Interviewer: The target is the guanine nucleotide exchange domain-containing protein of the translation elongation factor EF1B beta/delta subunit.

Target sequence: MICVGHVVVKYKVTLDQPEDGSPDYEGIASVISDFEEVQEVEVKPLAFGMMYIEVQAVLGEGEGIVDGFEDKVKQVDDLVGQIEALEMGRL

Starting minibinder sequence: SIRRLRRLIRRYLSDEEMRYLRDVMRDYMRRLGSEHLLDSFRRNMSEWNLIIMVRYLRRMADSGERPIKDRERFDRVLRKLERIVRELN

Here is the predicted structure of the unmutated complex.
């Protein structure tokens, strides 16, 4: 088995403020946590009462794999806005 | 209610003070990489969100962990916001 490298990526996932109430941070985090690539998910404070979802995932380095994962995360909820890689490390 | 909140904000804060507050919050969020969130936050402001924001701003003022541009103006605006919060009750 040829081991193509894997990276561990820590993502910051931010959610837009809905017209009424606040985002369902825990519900969205729960959906993300079920993805095969995801090792850990944590809802963390950001500022002014807003939160973000920190996602740690193990991804292959193949073309389009990182983009595909990020697109899948964006599709979890209409409020998912920006996905930013905070840290990356090779395994 | 949103109408009561808007009336109180306009009663106590000038346009210049509102622009100052917007700039302070934008700078803070920019340092956190999250500036894009402020438009929806401001557009959808509720009385509860205002209360939480004001508490956060008071913590910023008291902690001294970050420099605050024009600290005297910040303190004046913060006190006005705290008065608005008291009047919401």
């Amino acid at each position: 088995m040829i081991c193509v490298g894997h990276v561990v990526v820590k993502y910051k996932v931010t959610l837009d403020q809905p017209e009424d109430g606040s985002p369902d941070y825990e519900g969205i985090a729960s959906v993300i946590s079920d993805f095969e690539e995801v090792q850990e998910v944590e809802v963390k404070p950001l500022a002014f009462g807003m939160m973000y979802i920190e996602v740690q995932a193990v991804l292959g380095e193949g073309e389009g794999i990182v983009d595909g994962f990020e697109d899948k995360v964006k599709q979890v909820d209409d409020l998912v806005g920006q996905i930013e890689a905070l840290e990356m490390g090779r395994l | 209610s949103i109408r009561r909140l808007r009336r109180l904000i306009r009663r106590y804060l000038s346009d210049e003070e509102m622009r100052y507050l917007r700039d302070v919050m934008r700078d803070y969020m920019r340092r956190l990489g999250s500036e894009h969130l402020l438009d929806s936050f401001r557009r959808n402001m509720s009385e509860w969100n205002l209360i939480i924001m004001v508490r956060y701003l008071r913590r910023m003022a008291d902690s001294g962990e970050r420099p605050i541009k024009d600290r005297e103006r910040f303190d004046r605006v913060l006190r006005k916001l705290e008065r608005i919060v008291r009047e919401l009750n």

Designer: All the structures and binding effects here are computed, and none is measured.

Interviewer: How does N44I, in the binder's third helix, alter recognition of the target?

Designer: Predicted recognition worsens. A polar amide gives way to a branched hydrocarbon, but neither version settles into a reliable pose, so contacts can't explain the loss. The starting design remains the current lead.

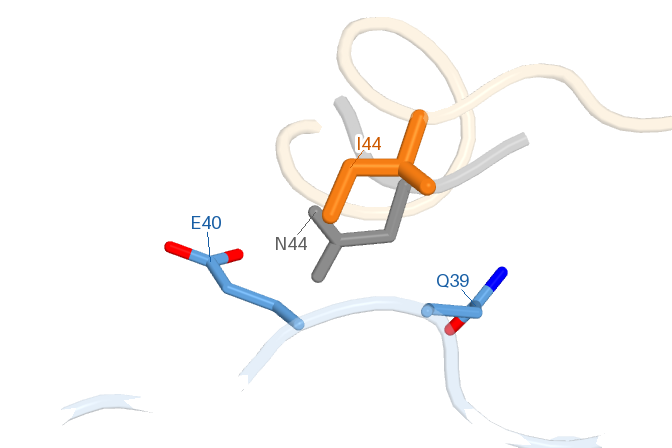
N44I near target Gln39 and Glu40, with the old binder laid onto the new pose; the old side chain is gray, the new one orange and target residues blue. Each close-up shows one of several predicted models, with close polar atoms joined by dashes; a bond that most other predictions lack is treated as absent in the text.

Interviewer: What's the likely effect of I2R, in the first helix?

Designer: Likely a large gain in binding. With Ile2 the binder has no dependable placement, whereas Arg2 hydrogen-bonds to the backbone of target Glu19. That target loop also carries Asp20, so a long, positive side chain plausibly suits its acidic character. I2R is carried forward.

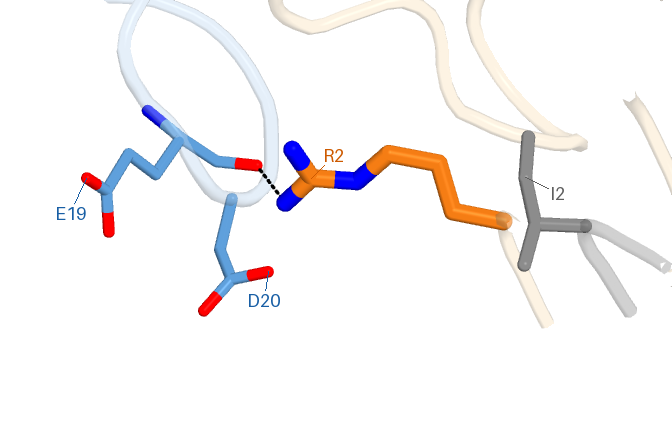
I2R beside target Glu19 and Asp20.

Interviewer: Would M29T together with H36Q hurt how the binder sticks?

Designer: Yes, they're predicted to hurt badly. Met29, in the second helix, lies against target Leu46, Phe48 and Met50, while His36, in the third, touches and hydrogen-bonds to target Thr14 and Gln82. The variant has no trustworthy pose. Threonine may be too short, or glutamine a poor stand-in for the ring, but this round can't separate them.

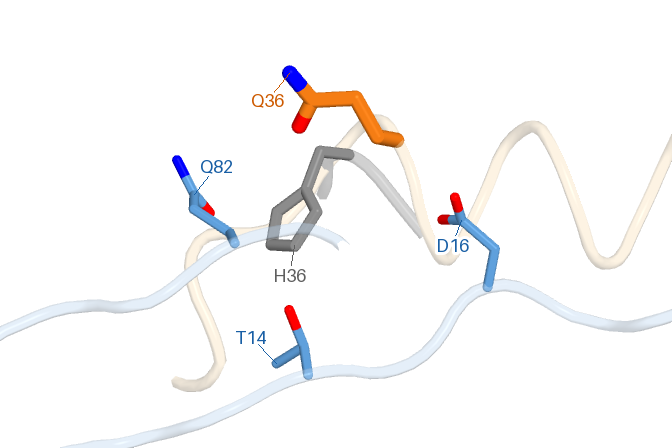
H36Q with target Thr14, Asp16 and Gln82, the variant laid onto the earlier design's pose.

Interviewer: Up, down or flat: binding after W48Q and I52G, in the fourth helix?

Designer: Up, by prediction, and both are kept. Binder position 48 has no lasting target contact as tryptophan or glutamine, and position 52 only grazes target Phe48 and Gly49 either way. Shedding hydrophobic bulk may help the helix settle, but the contacts don't explain the gain, and neither substitution can take the credit alone.

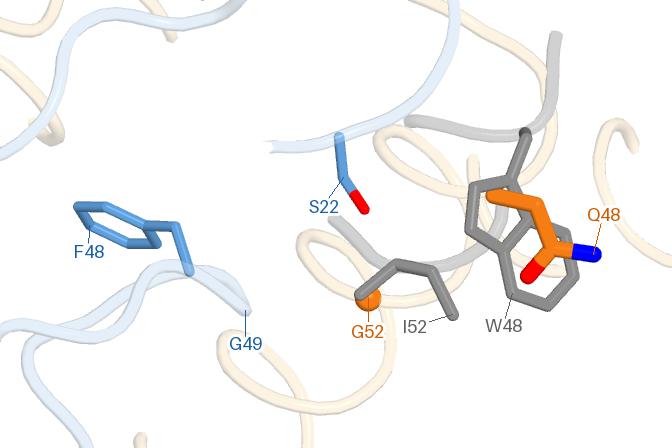
I52G and W48Q with target Ser22, Phe48 and Gly49.

Interviewer: Following L57E, in the same helix, how does the binder compare with the current lead?

Designer: It's expected to bind far worse. Leu57 rests on target Phe48; glutamate still does, and hydrogen-bonds to its backbone. Binder Tyr56 picks up target Gly49, while binder Met60 loses Phe48. My inference is that a charge beside this aromatic ring costs more than the new bond repays.

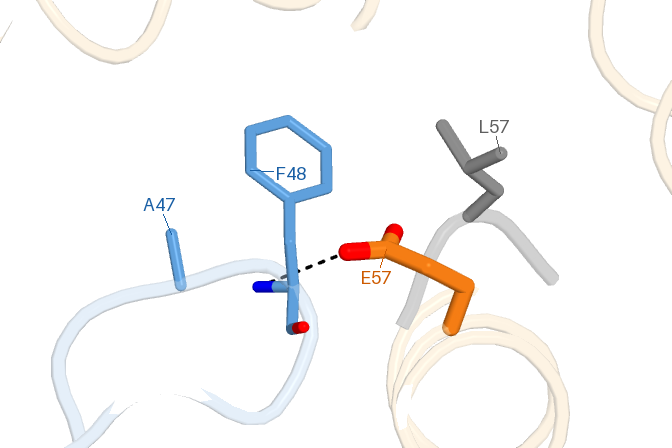
L57E beside target Ala47 and Phe48.

Interviewer: What does M29F do to recognition?

Designer: Modelled recognition worsens. Phenylalanine keeps methionine's contacts with target Phe48 and Met50 but loses Leu46. Binder Arg2 engages more of the acidic loop, yet binder Leu37, Tyr56 and Leu57 come off target Met50, Ala47 and Phe48, respectively. A rigid ring probably fits this patch less well than a long, flexible chain.

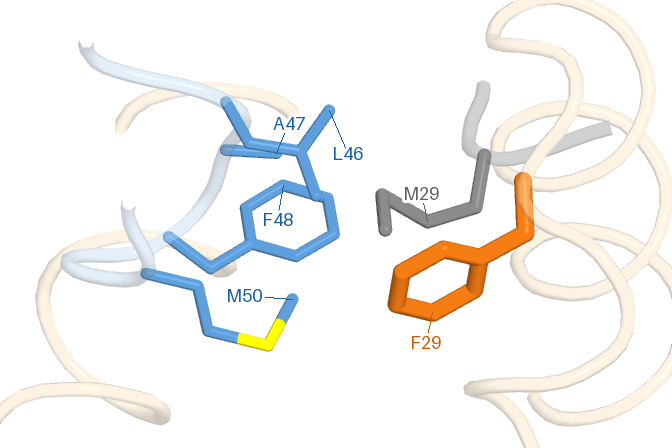
M29F among target Leu46, Ala47, Phe48 and Met50.

Interviewer: What should we expect from S34I, in the third helix?

Designer: Likely a gain in binding. Serine's hydrogen bond to target Lys12 is exchanged for isoleucine packing against target Leu46 and Phe48. Binder Leu32 also reaches Phe48, and binder Arg2 adds bonds to the backbone of target Pro18 and Gly21. Meanwhile, binder Tyr28 leaves target Ala47 and Phe48, and binder Met29 leaves Leu46. Covering the hydrophobic patch seems worth more here than the polar bond. S34I joins the current lead.

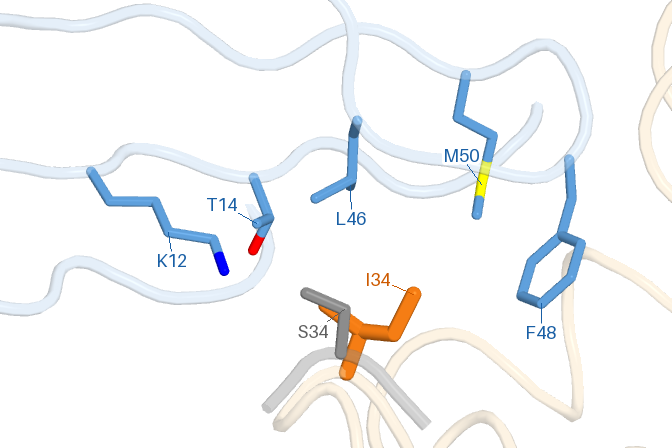
S34I with target Lys12, Thr14, Leu46, Phe48 and Met50.

Interviewer: Would L37Y, a turn further along, hurt binding?

Designer: Yes, the predicted loss is large. Leu37 nestles against target Thr14, Asp16 and Met50. Tyrosine hydrogen-bonds to target Thr14 and the Gln82 backbone and reaches Leu15 and Gly81, but gives up Met50. Although the binder's fourth helix gains contacts, its Ile34 loses target Phe48, and its His36 and Arg2 lose bonds to target Thr14 and Pro18, respectively. The larger ring may push its neighbours out of place.

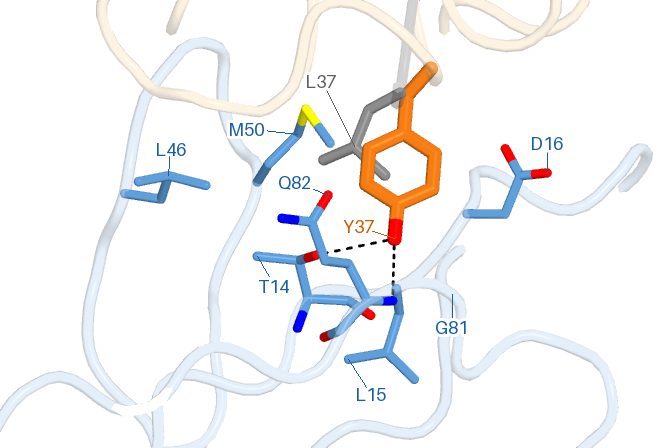
L37Y among target Thr14, Leu15, Asp16, Met50, Gly81 and Gln82.

Interviewer: Up, down or flat: N44I, this time on the current lead?

Designer: Sharply down, in the prediction. Here Asn44 hydrogen-bonds to the backbone of target Gln17 and lies along Gln17, Pro18 and Glu19. With isoleucine, no reliable pose emerges. Its side chain can't make that bond, and a preference for a polar group would fit both rounds with this substitution.

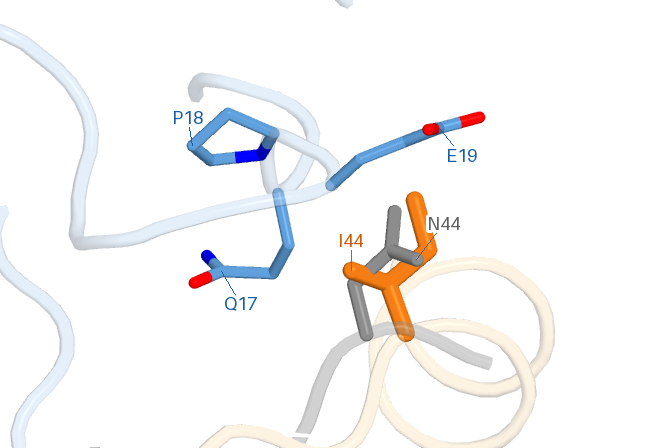
N44I beside target Gln17, Pro18 and Glu19.

Interviewer: With Y28Q in the second helix and F41W in the third, how does the binder compare?

Designer: It's predicted to bind far worse than the current lead. Position 28 goes from no stable contact to brushing target Phe48. Trp41 keeps phenylalanine's packing against target Phe48 and Met50 and adds a bond to the Phe48 backbone. Other bonds appear too, but binder Arg2 loses target Pro18 and Gly21, and binder His36 loses target Gly81. Tryptophan's bulk may shift the binder, though either substitution could be responsible.

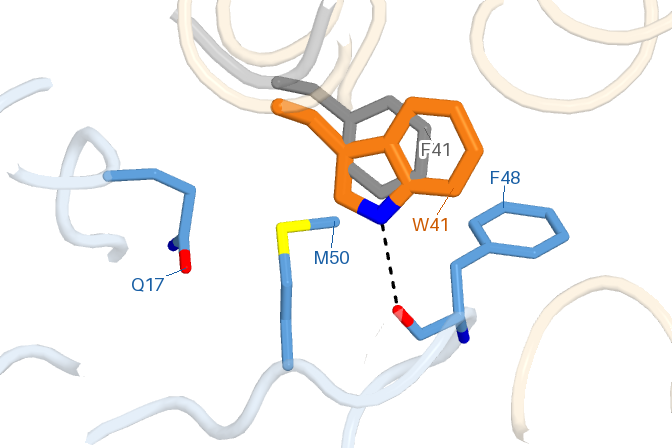
F41W with target Gln17, Phe48 and Met50.

Interviewer: How does H36S change recognition?

Designer: It's computed to worsen. His36 hydrogen-bonds to target Thr14 and Gln82 and sits against both, along with Gly81. Serine holds only Gln82, and a new bond from binder Asn49 to target Gln17 doesn't compensate. Serine appears too short to bridge these target strands.

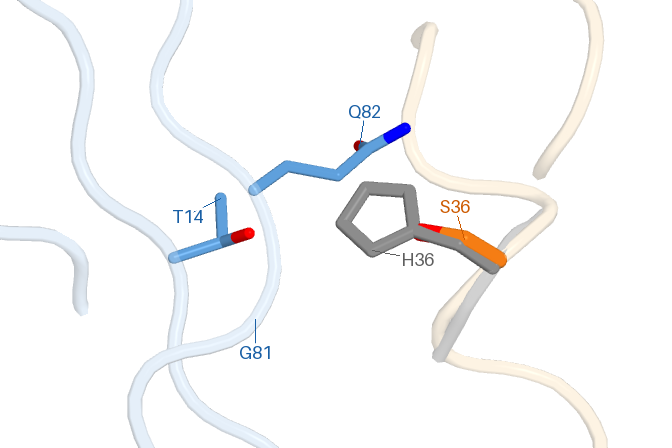
H36S beside target Thr14, Gly81 and Gln82.

Interviewer: What's the likely effect of L37N?

Designer: Likely a loss in binding. Asparagine keeps target Met50 and hydrogen-bonds to target Asp16 and the Leu15 backbone, but leucine's packing against Thr14 and Asp16 disappears. Among other shifts, binder His36 slips off target Gly81. Tyrosine and asparagine both add hydrogen bonds and both fare worse, suggesting that a snug nonpolar fit matters more here.

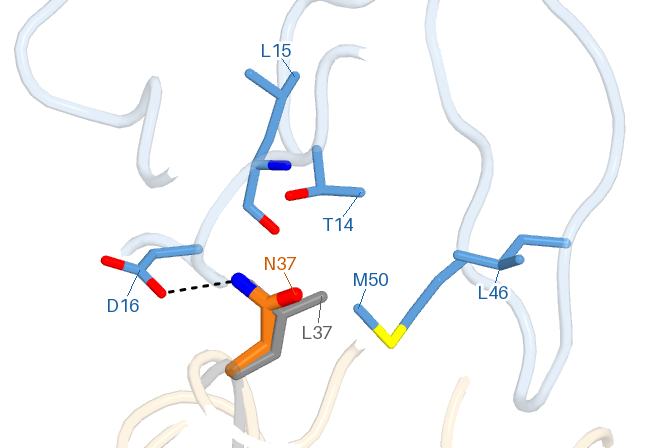
L37N among target Thr14, Leu15, Asp16, Leu46 and Met50.

Interviewer: Would S40L, in the third helix, weaken the binder's hold?

Designer: Yes, it's predicted to weaken it greatly. Ser40 tucks against target Asp16 and Gln17, hydrogen-bonding to the former and to the backbone of the latter. The leucine variant can't be placed with confidence. It lacks the hydroxyl and probably crowds the loop.

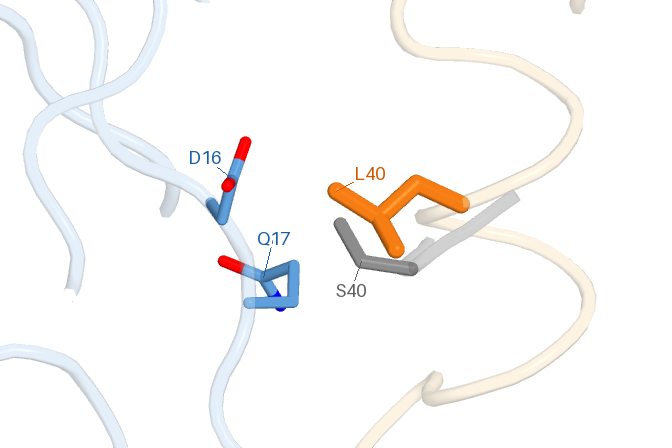
S40L beside target Asp16 and Gln17.

Interviewer: Up, down or flat after L32Y and L38N?

Designer: Predicted binding goes down. Leu32, in the second helix, touches target Phe48, and tyrosine extends that to Ala47. Position 38, in the third helix, has no persistent target contact either way. The contacts don't account for the loss. Asparagine is a poorer helix former than leucine, but neither substitution is tested alone.

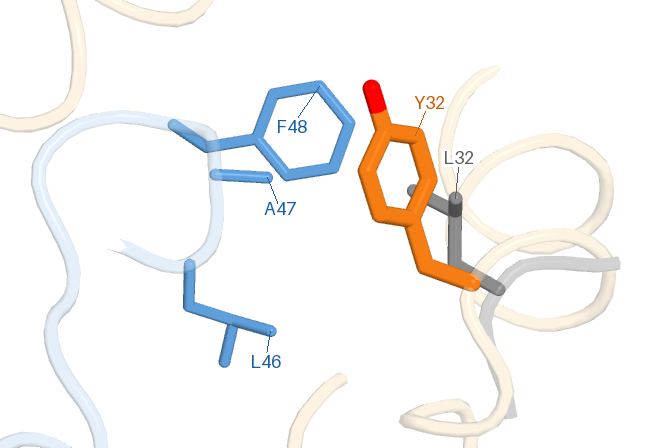
L32Y with target Leu46, Ala47 and Phe48.

Interviewer: Following F41Y, how does the binder compare with the current lead?

Designer: It's expected to bind worse. Tyrosine retains target Phe48 and Met50, reaches Gln17 and bonds to the Phe48 backbone, while binder Met53 also meets that residue. Partly burying a hydroxyl may cost more than these contacts return. The round containing F41W is also consistent with a preference for a plain nonpolar ring.

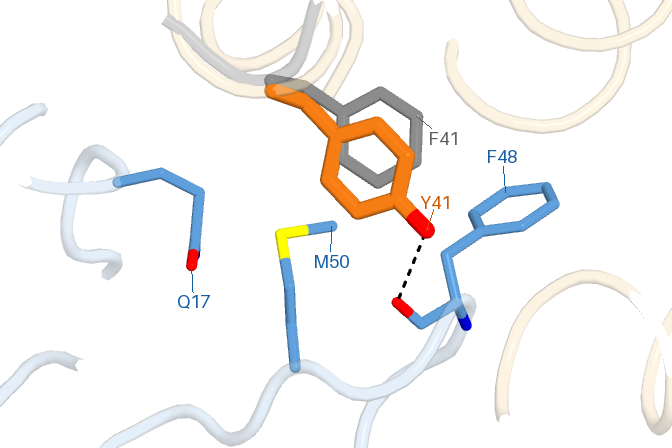
F41Y beside target Gln17, Phe48 and Met50.

Interviewer: How do R22Y and D39E alter recognition?

Designer: Predicted recognition is about the same, and the current lead stays. These positions, in the second and third helices, make no sustained contact with the target before or after, which probably explains why the pair is tolerated.

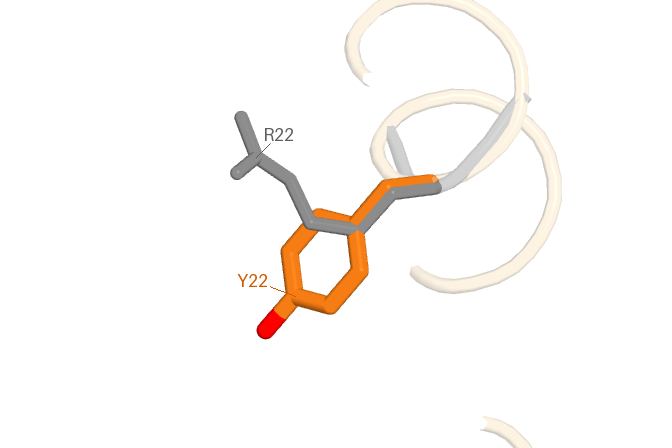
R22Y, with no target residue close enough to be drawn.

Interviewer: What's the likely effect of H36M?

Designer: Likely a large loss in binding. Histidine spans target Thr14, Gly81 and Gln82, whereas methionine leaves the binder without a credible pose. Methionine has length but can't reproduce the hydrogen bonding, and serine has polarity without reach. Histidine's ring seems to supply both, in a shape that glutamine may not match either.

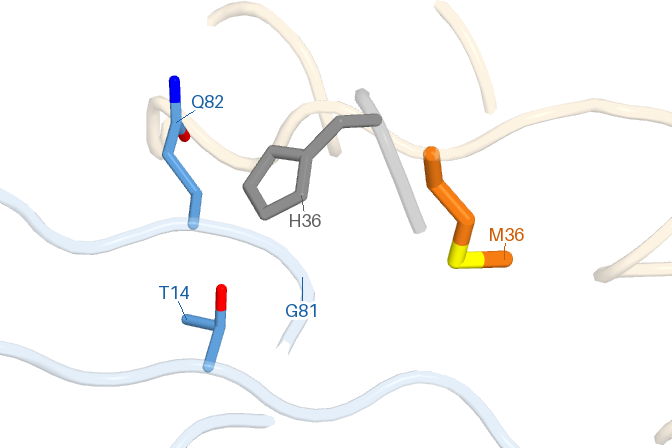
H36M with target Thr14, Gly81 and Gln82, the variant laid onto the earlier design's pose.

Interviewer: Which design comes out best overall?

Designer: The one carrying I2R, S34I, W48Q and I52G. It's predicted to bind far better than the start, with a confidently modelled interface.

Its sequence: SRRRLRRLIRRYLSDEEMRYLRDVMRDYMRRLGIEHLLDSFRRNMSEQNLIGMVRYLRRMADSGERPIKDRERFDRVLRKLERIVRELN

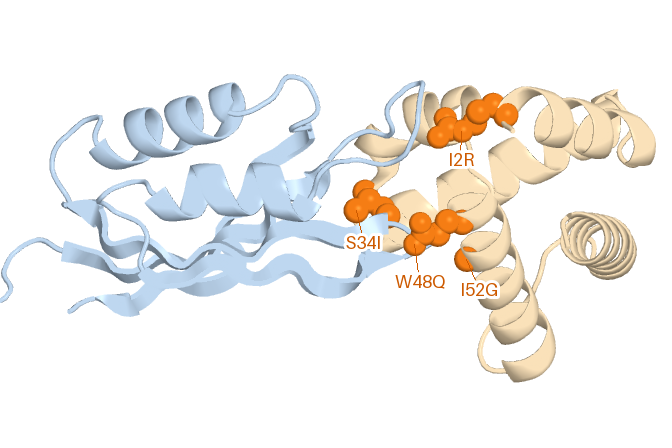
The whole final complex, with the target pale blue, the binder pale orange and the side chains that differ from the start as orange spheres.

Interviewer: So what does this target want from a binder?

Designer: The predictions favor a hydrophobic cradle around target Phe48, formed by binder Met25, Met29, Leu32, Ile34, Phe41 and Tyr56, with binder Asn49 bonding to its backbone. They prefer flexible methionine at 29, isoleucine at 34 to reach target Leu46, and phenylalanine at 41 and leucine at 37 to cover target Met50.

Beside that patch, they favor well-fitted polar side chains. Binder His36 bridges target Thr14 and Gln82. Along the target loop from Asp16 to Gly21, the binder offers a small hydroxyl at Ser40, an amide at Asn44 and a long, positive hydrogen-bond donor at Arg2.

They disfavor hydrophobic replacements at binder positions 36, 40 and 44, a negative charge at 57, and larger or more polar side chains at 37 and 41. Several such variants gain hydrogen bonds and still lose predicted binding, so a new bond has to be weighed against the packing it disturbs and the polar group it may bury.